# Nanobody substitutions against a Campylobacter nucleotidyltransferase domain-containing protein

The site on this Campylobacter nucleotidyltransferase domain-containing protein poses a mixed chemical problem. Its mostly helical surface sets aromatic and aliphatic side chains among charged ones, so a binder must cover nonpolar groups without leaving buried charges unpaired. All structures and binding effects here come from computational models, not measurements.

Target sequence: MATKNEILTLLKTIKQDYQNFGLSKIGLIGSYAKGTYKENSDIDIIFDVTDELDELSKSDDKCALAYLDMMCDIKNRVELKFNKSVDVVDTGGLQPLRVRELFVKDAIYA

Starting nanobody: QVQLQESGGGLVQPGGSLRLSCAASGFTVSDYSMGWFRQAPGKEREFVAASALGGRFTNYADSVKGRFTISTDNAKNTVYLQMNSLNSGDTAVYYCAAVNRPGFLGPGAEEYDYWGQGTQVTVSS

Structure prediction before any mutation:
Amino acid sequence: MATKNEILTLLKTIKQDYQNFGLSKIGLIGSYAKGTYKENSDIDIIFDVTDELDELSKSDDKCALAYLDMMCDIKNRVELKFNKSVDVVDTGGLQPLRVRELFVKDAIYA
Amino acid sequence: QVQLQESGGGLVQPGGSLRLSCAASGFTVSDYSMGWFRQAPGKEREFVAASALGGRFTNYADSVKGRFTISTDNAKNTVYLQMNSLNSGDTAVYYCAAVNRPGFLGPGAEEYDYWGQGTQVTVSS
């Protein structure tokens, strides 16, 4: 059974792989962050990117595709490693800011 | 017919430098993610470096950070690996790899669809 710490260790590696591209935060929410997960629990991942990557992904089609490649790599690596369903959310786009803050309140970042 | 052709390998003394080249045909290197991998005798192929968005973004294995630099010449459709401060642990066959995903910087060799034949780098003791 996957543990919170095993997942966070992989997320730290992914963060290192993509930090130069603009992956600034990556972490857990949901049952894994709260410590209430069970064997059948999904893994809920959140991430944030630099303002530069956020702007580039909205204004340049090739950068938008590259941003999606990163999201897919995050999801696939975690799913393959732990054989579990994974949701990945970019929290930088959540509005209004108060909703974003509530959504990530209990996050545990790698 | 995607093809990758490495060159520039050879014998070098410890502390020396080499530049590897990977000439690409059948695709534009700036539209792909490009990687360098290496395989020493008796070991698994390991990640060395990756380049995304035509060299705009890079990733390096910890063992080569600060010593190796991946770069691209988009006009020549060629990717380079500049290797400095070489030591015996760098002795390996070096492979160029490519995938049609412009933002992939991960270390997984299985994610790359196209591979060159390799070029030998030997760091003499």
């Amino acid at each position: 059974m996957a543990t919170k710490n095993e997942i966070l260790t992989l997320l730290k590696t992914i963060k290192q792989d993509y930090q130069n591209f603009g992956l600034s935060k990556i972490g857990l929410i949901g049952s894994y962050a709260k410590g209430t997960y069970k064997e059948n629990s999904d893994i809920d991942i959140i991430f944030d990117v630099t303002d530069e990557l956020d702007e580039l992904s909205k204004s340049d089609d090739k950068c938008a595709l590259a941003y999606l490649d990163m999201m897919c790599d995050i999801k696939n690596r975690v799913e393959l490693k732990f054989n579990k369903s994974v949701d990945v959310v970019d929290t930088g786009g959540l509005q209004p800011l108060r909703v974003r803050e509530l959504f990530v309140k209990d996050a545990i970042y790698a | 017919q995607v093809q990758l052709q490495e060159s520039g390998g050879g014998l070098v003394q410890p502390g020396g430098s080499l530049r590897l080249s990977c000439a690409a045909s059948g695709f534009t290197v700036s539209d792909y993610s490009m990687g360098w991998f290496r395989q020493a005798p008796g070991k698994e192929r390991e990640f060395v470096a990756a380049s995304a968005l035509g060299g705009r973004f890079t990733n390096y294995a910890d063992s080569v950070k600060g010593r190796f630099t991946i770069s691209t010449d988009n006009a020549k459709n060629t990717v380079y690996l500049q290797m400095n401060s070489l030591n015996s642990g760098d002795t390996a066959v070096y492979y160029c790899a490519a995938v049609n995903r412009p933002g992939f910087l991960g270390p997984g060799a299985e994610e790359y669809d196209y591979w060159g034949q390799g070029t030998q780098v030997t760091v003499s003791s």

Numbering is sequential along each chain, not by an antibody scheme. Substituted residues belong to the binder, and the partners they touch belong to the target.

## S30L and F57A

Ser30 in CDR1 grazes the target's Lys62, while Phe57 in CDR2 rests against Asn20 and Phe21. The candidate ranks far lower than the start and has no reliable pose. Alanine probably leaves Phe21 uncovered, though S30L may contribute.

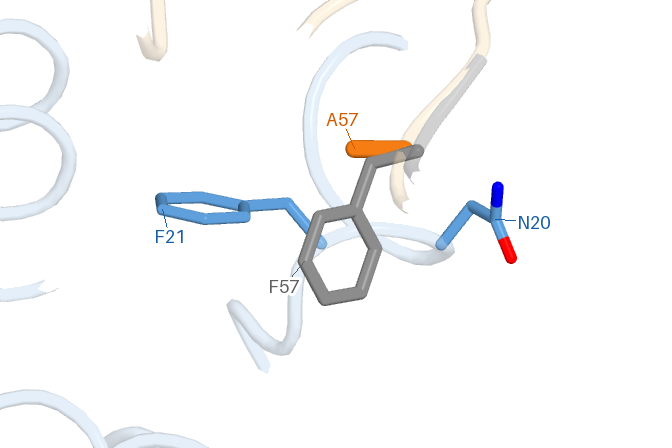
F57A overlaid on the earlier pose near Asn20 and Phe21, with the old side chain gray, the new one orange and target residues blue. These views use one predicted model apiece and draw its polar contacts as dashes; the text counts only contacts that most of the models share.

## F104Y and L105K

In CDR3, Phe104 touches Asp73, and Leu105 meets Tyr18 through nonpolar contact and a backbone hydrogen bond. The pair is expected to hurt greatly. No dependable pose emerges, perhaps because burying a new charge or hydroxyl is costly.

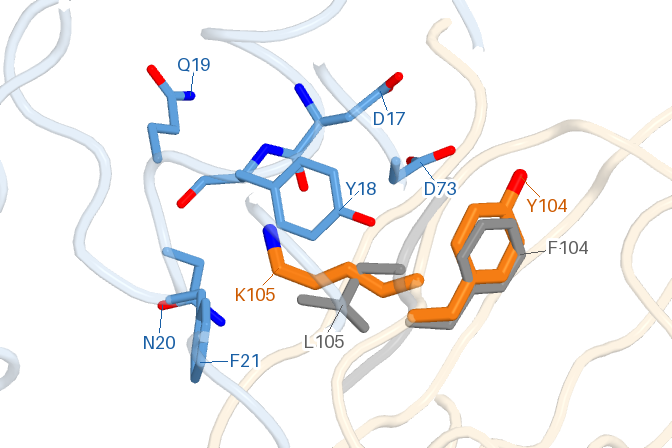
F104Y and L105K overlaid on the earlier pose near Asp17, Tyr18, Phe21 and Asp73.

## G103K and L105I

The backbone of Gly103 hydrogen-bonds to Asp69, and Leu105 lies against Tyr18. Predicted binding is much weaker, and the placement is uncertain. Lysine may not fit where glycine sits, or isoleucine's branching may strain the loop.

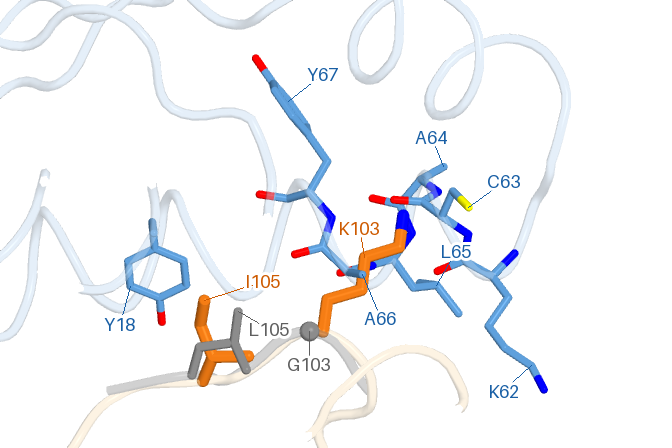
G103K and L105I overlaid on the earlier pose near Tyr18, Lys62 and Ala66.

## A109P and E111G

Neither Ala109 nor Glu111 in CDR3 makes lasting contact with the target. This candidate ranks higher and becomes the best design so far. The new residues also stay clear, so contacts do not explain the gain. Altered loop shape or one less negative charge near an acidic site might.

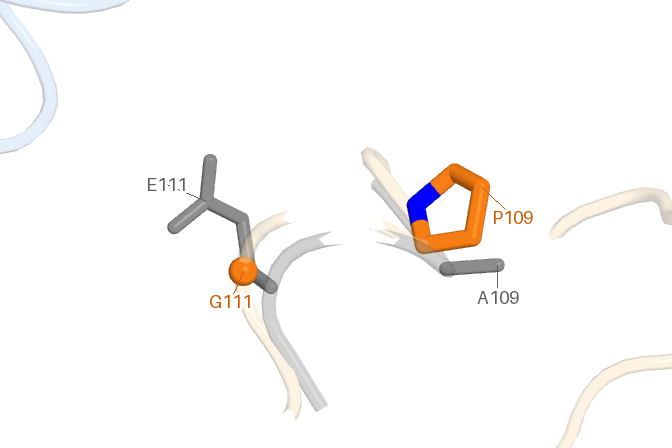
A109P and E111G, with no target residue close enough to draw.

## F57L

Phe57 contacts Asn20 and Phe21. Leucine is predicted to bind much more tightly and is carried forward. It keeps the Phe21 contact as the pose shifts. The binder's Arg56 gains a salt bridge to Asp60, Leu53 moves from Lys62 and Ala66 to Phe21, and Asn59 trades its Asp17 hydrogen bond for contact with Asn20. The smaller nonpolar side chain seems to permit a better overall seating.

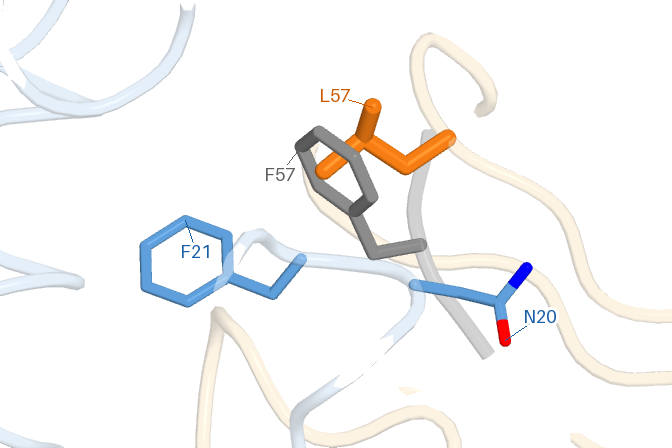
F57L beside the target's Asn20 and Phe21.

## P102I and L105V

Pro102 sits against Ala66 and Asp69. Leu105 now touches Asn20 and shares a backbone-to-backbone hydrogen bond with Asp17. The ranking is essentially unchanged, and neither substitution is kept. Ile102 adds contact with Leu65 and a backbone bond to Asp69, while Val105 keeps the Asp17 bond but loses Asn20. The binder's Gly106 loses its own bond to Asp17, so gains and losses may cancel.

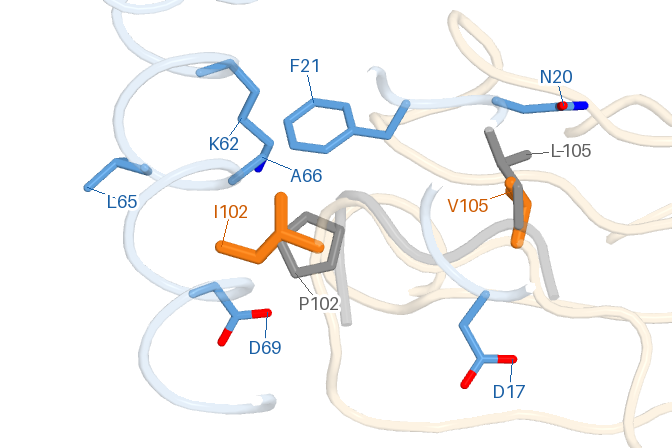
P102I and L105V near Asp17, Asn20, Leu65, Ala66 and Asp69.

## D31E and F104N

Asp31 in CDR1 brushes Lys62, and Phe104 now lies across Asp17 and Tyr18. The substitutions are expected to reduce affinity. Glu31 finds no stable partner and Asn104 only skims Asp17 and Tyr18. Lost aromatic packing is a plausible cause, though it is not isolated.

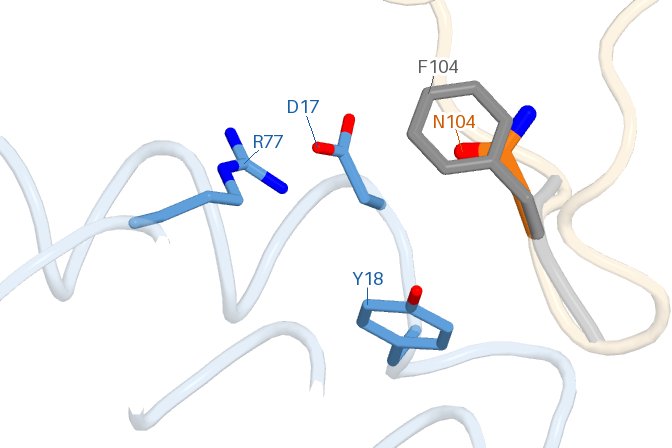
F104N near the target's Asp17, Tyr18 and Arg77.

## G103K and P107K

Gly103 lightly touches Asp17, Tyr18, Phe21 and Ala66, while Pro107 rests on Gln16. The two lysines are predicted to destabilize the complex severely, leaving no trustworthy pose. Crowding at 103 would fit both candidates containing G103K, but each carries a second substitution.

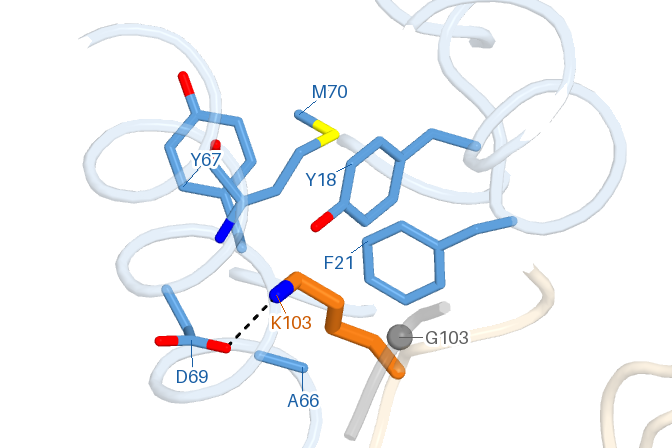
G103K near the target's Tyr18, Phe21, Ala66 and Asp69.

## L57F and D113A

Leu57 contacts Phe21, and Asp113 in CDR3 has no regular target partner. The candidate ranks far lower. Phe57 again touches Asn20 and Phe21, the binder's Leu53 returns to Lys62 and Ala66, and its Arg56 loses Asp60. This shift largely undoes the seating gained with F57L, which may explain the drop without any effect of D113A.

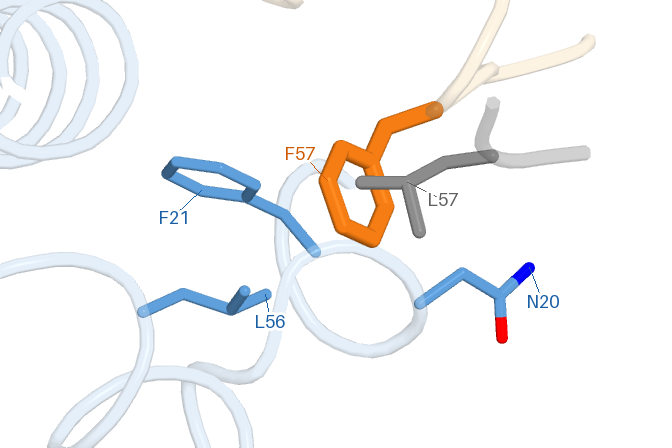
L57F near the target's Asn20, Phe21 and Leu56.

## R56L

Arg56 in CDR2 forms a salt bridge with Asp60, in a target loop. Leucine is expected to hurt. It makes no lasting contact, so the charge pair appears to be lost with nothing in return.

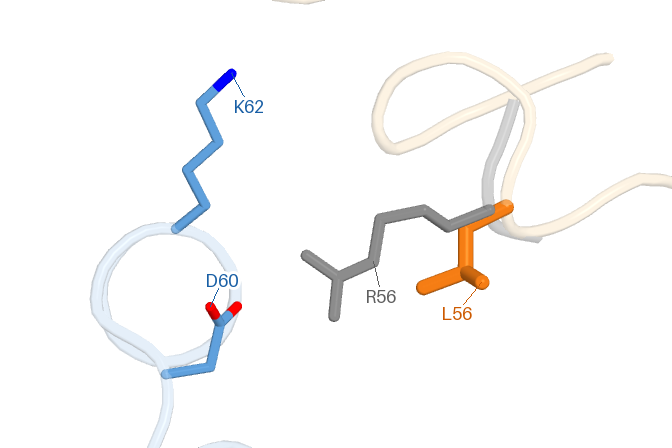
R56L near the target's Asp60 and Lys62.

## G106V

Gly106 hydrogen-bonds to Asp17, backbone to backbone. With valine, the nanobody is predicted to bind far more weakly and has no credible placement. Such a close approach probably needs glycine's small size or its unusual backbone angles.

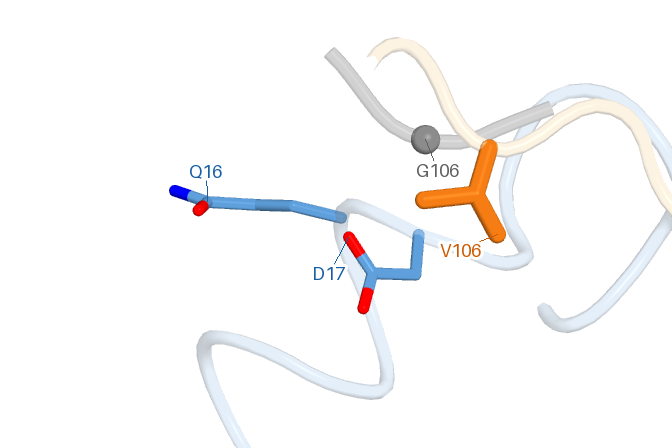
G106V near the target's Gln16 and Asp17.

## F104P and P107I

Phe104 covers Asp17 and Tyr18, and Pro107 meets Gln16. A large loss of affinity is expected, and the pose is unresolved. Removing the aromatic ring and relocating a rigid proline could both disrupt this stretch of CDR3.

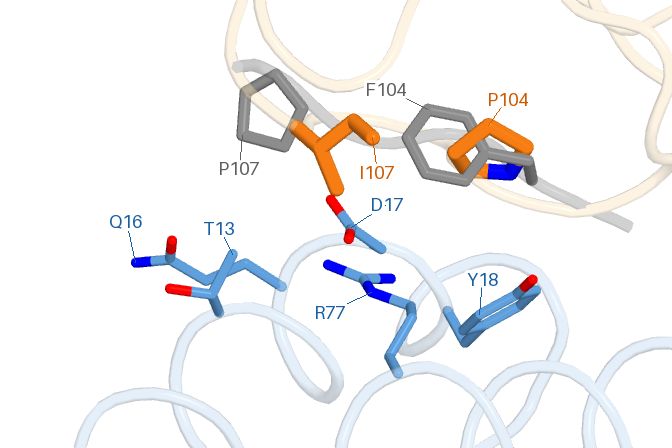
F104P and P107I overlaid on the earlier pose near Gln16, Asp17 and Tyr18.

## L57F and N59H

Leu57 touches Phe21, and Asn59 in CDR2 touches Asn20. The pair is predicted to stabilize the complex, making this the best design so far. Phe57 now spans the target's Phe21 and Leu56, and His59 keeps the Asn20 contact. The binder's Leu53 leaves Phe21 for Lys62, Cys63 and Ala66.

Only His59 separates this design from the lower-ranked A109P and E111G candidate. Histidine therefore seems to help alongside phenylalanine, perhaps by seating that ring where it reaches more nonpolar surface.

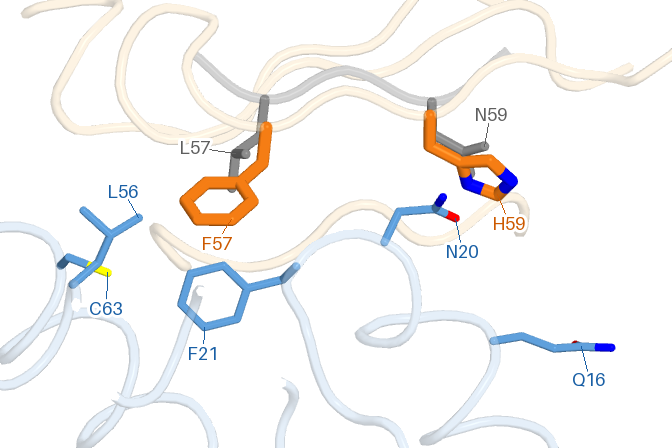
L57F and N59H near the target's Asn20, Phe21, Leu56 and Cys63.

## D31N and L105N

Asp31 now forms a salt bridge with Lys62. Leu105 bonds to the Asp17 backbone and lies against Asn20 and Phe21. This candidate is expected to hurt substantially. Asn31 retains only a hydrogen bond to Lys62, and in a shifted pose Asn105 merely grazes Tyr18, Asp69 and Asp73. Despite new contacts elsewhere, the binder's Phe57 loses Leu56 and its His59 loses Asn20. Giving up a charge pair and a nonpolar anchor together probably unseats the nanobody.

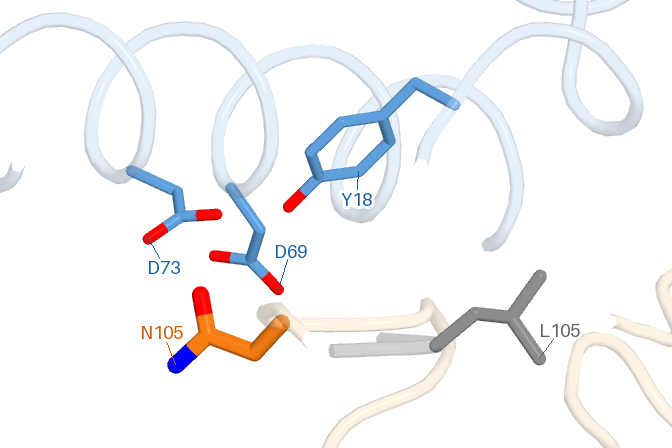
L105N near Tyr18, Asp69 and Asp73, with the old binder overlaid on the new pose.

## R56V

Arg56 still pairs with Asp60. Valine leaves predicted affinity about the same and is not adopted. It only brushes the target's Leu56, so the salt bridge appears dispensable here. Contacts do not clearly explain why leucine fared worse, though it was tried in a different design.

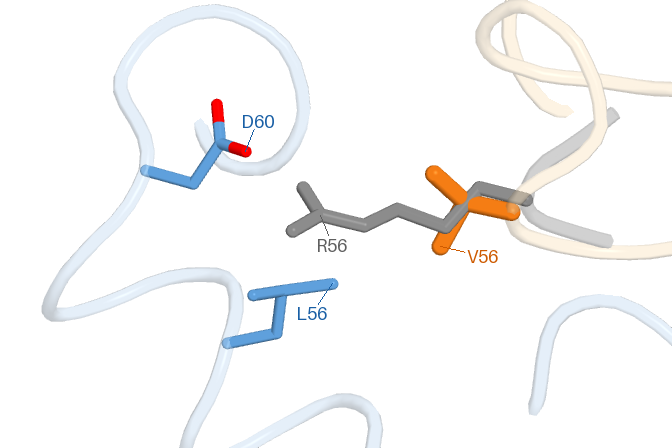
R56V near the target's Leu56 and Asp60.

## S30N and G106K

Ser30 skims Lys62, and Gly106 holds its backbone bond to Asp17. The candidate ranks much lower. Asn30 has no stable contact, and Lys106 replaces the backbone bond with a salt bridge to Asp17. The binder's Phe104 loses Tyr18 and its Pro107 loses Gln16. As with valine, a side chain at 106 probably displaces the loop, although S30N is not ruled out.

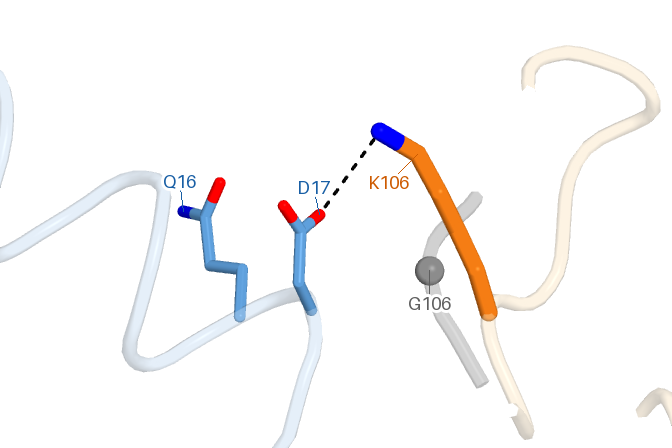
G106K near the target's Gln16 and Asp17.

## S30W

Ser30 makes only glancing contact with Lys62. Tryptophan is expected to make little difference and is not kept. Its ring lies against Lys62, but this contact may be too exposed to add much.

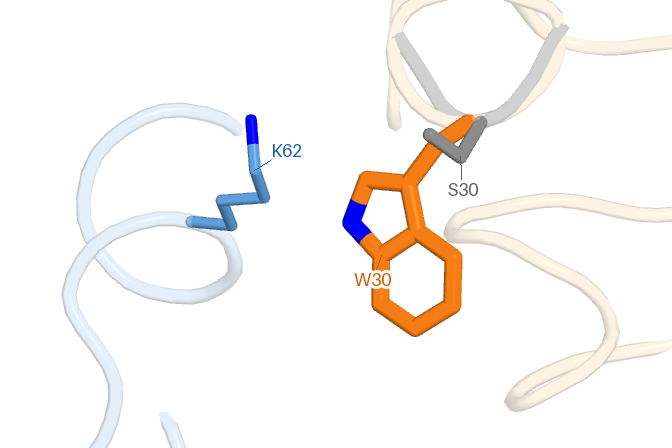
S30W beside the target's Lys62.

## The final design

The best design overall carries N59H, A109P and E111G, with Phe57 restored. It ranks far higher than the start, and its interface is modelled with confidence.

Final nanobody: QVQLQESGGGLVQPGGSLRLSCAASGFTVSDYSMGWFRQAPGKEREFVAASALGGRFTHYADSVKGRFTISTDNAKNTVYLQMNSLNSGDTAVYYCAAVNRPGFLGPGPEGYDYWGQGTQVTVSS

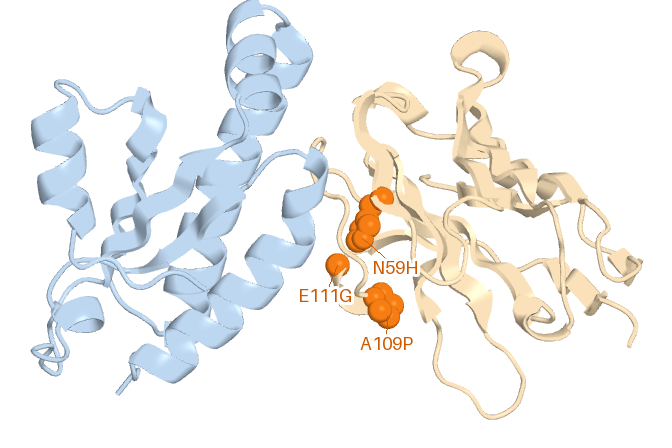
The final complex, with the target pale blue, the binder pale orange and side chains that differ from the start as orange spheres.

## What this target wants

The predictions favor a CDR3 that lies close against the target from Gln16 to Phe21. Binder Leu105 and Gly106 bond to the Asp17 backbone, Phe104 covers Tyr18, and Pro107 meets Gln16. Glycine at 106 has the most direct support. Paired substitutions also suggest keeping glycine at 103, phenylalanine at 104, an aliphatic residue at 105 and proline at 107. Pro109 and Gly111 are favored together despite not touching the target.

In CDR2, the models prefer a sizeable nonpolar side chain at 57 against the target's Phe21: leucine alongside Asn59 or, better, phenylalanine alongside His59. Binder Leu53 covers Lys62, Cys63 and Ala66.

Binder Arg101 pairs with Asp69 and Asp73, and Asp31 with Lys62, though neither is varied alone. Position 56 tolerates valine and position 30 tryptophan, without predicted gain. The predictions argue against bulk at 103 or 106, polar replacements at 104 or 105, and new salt bridges gained at the cost of the close CDR3 fit.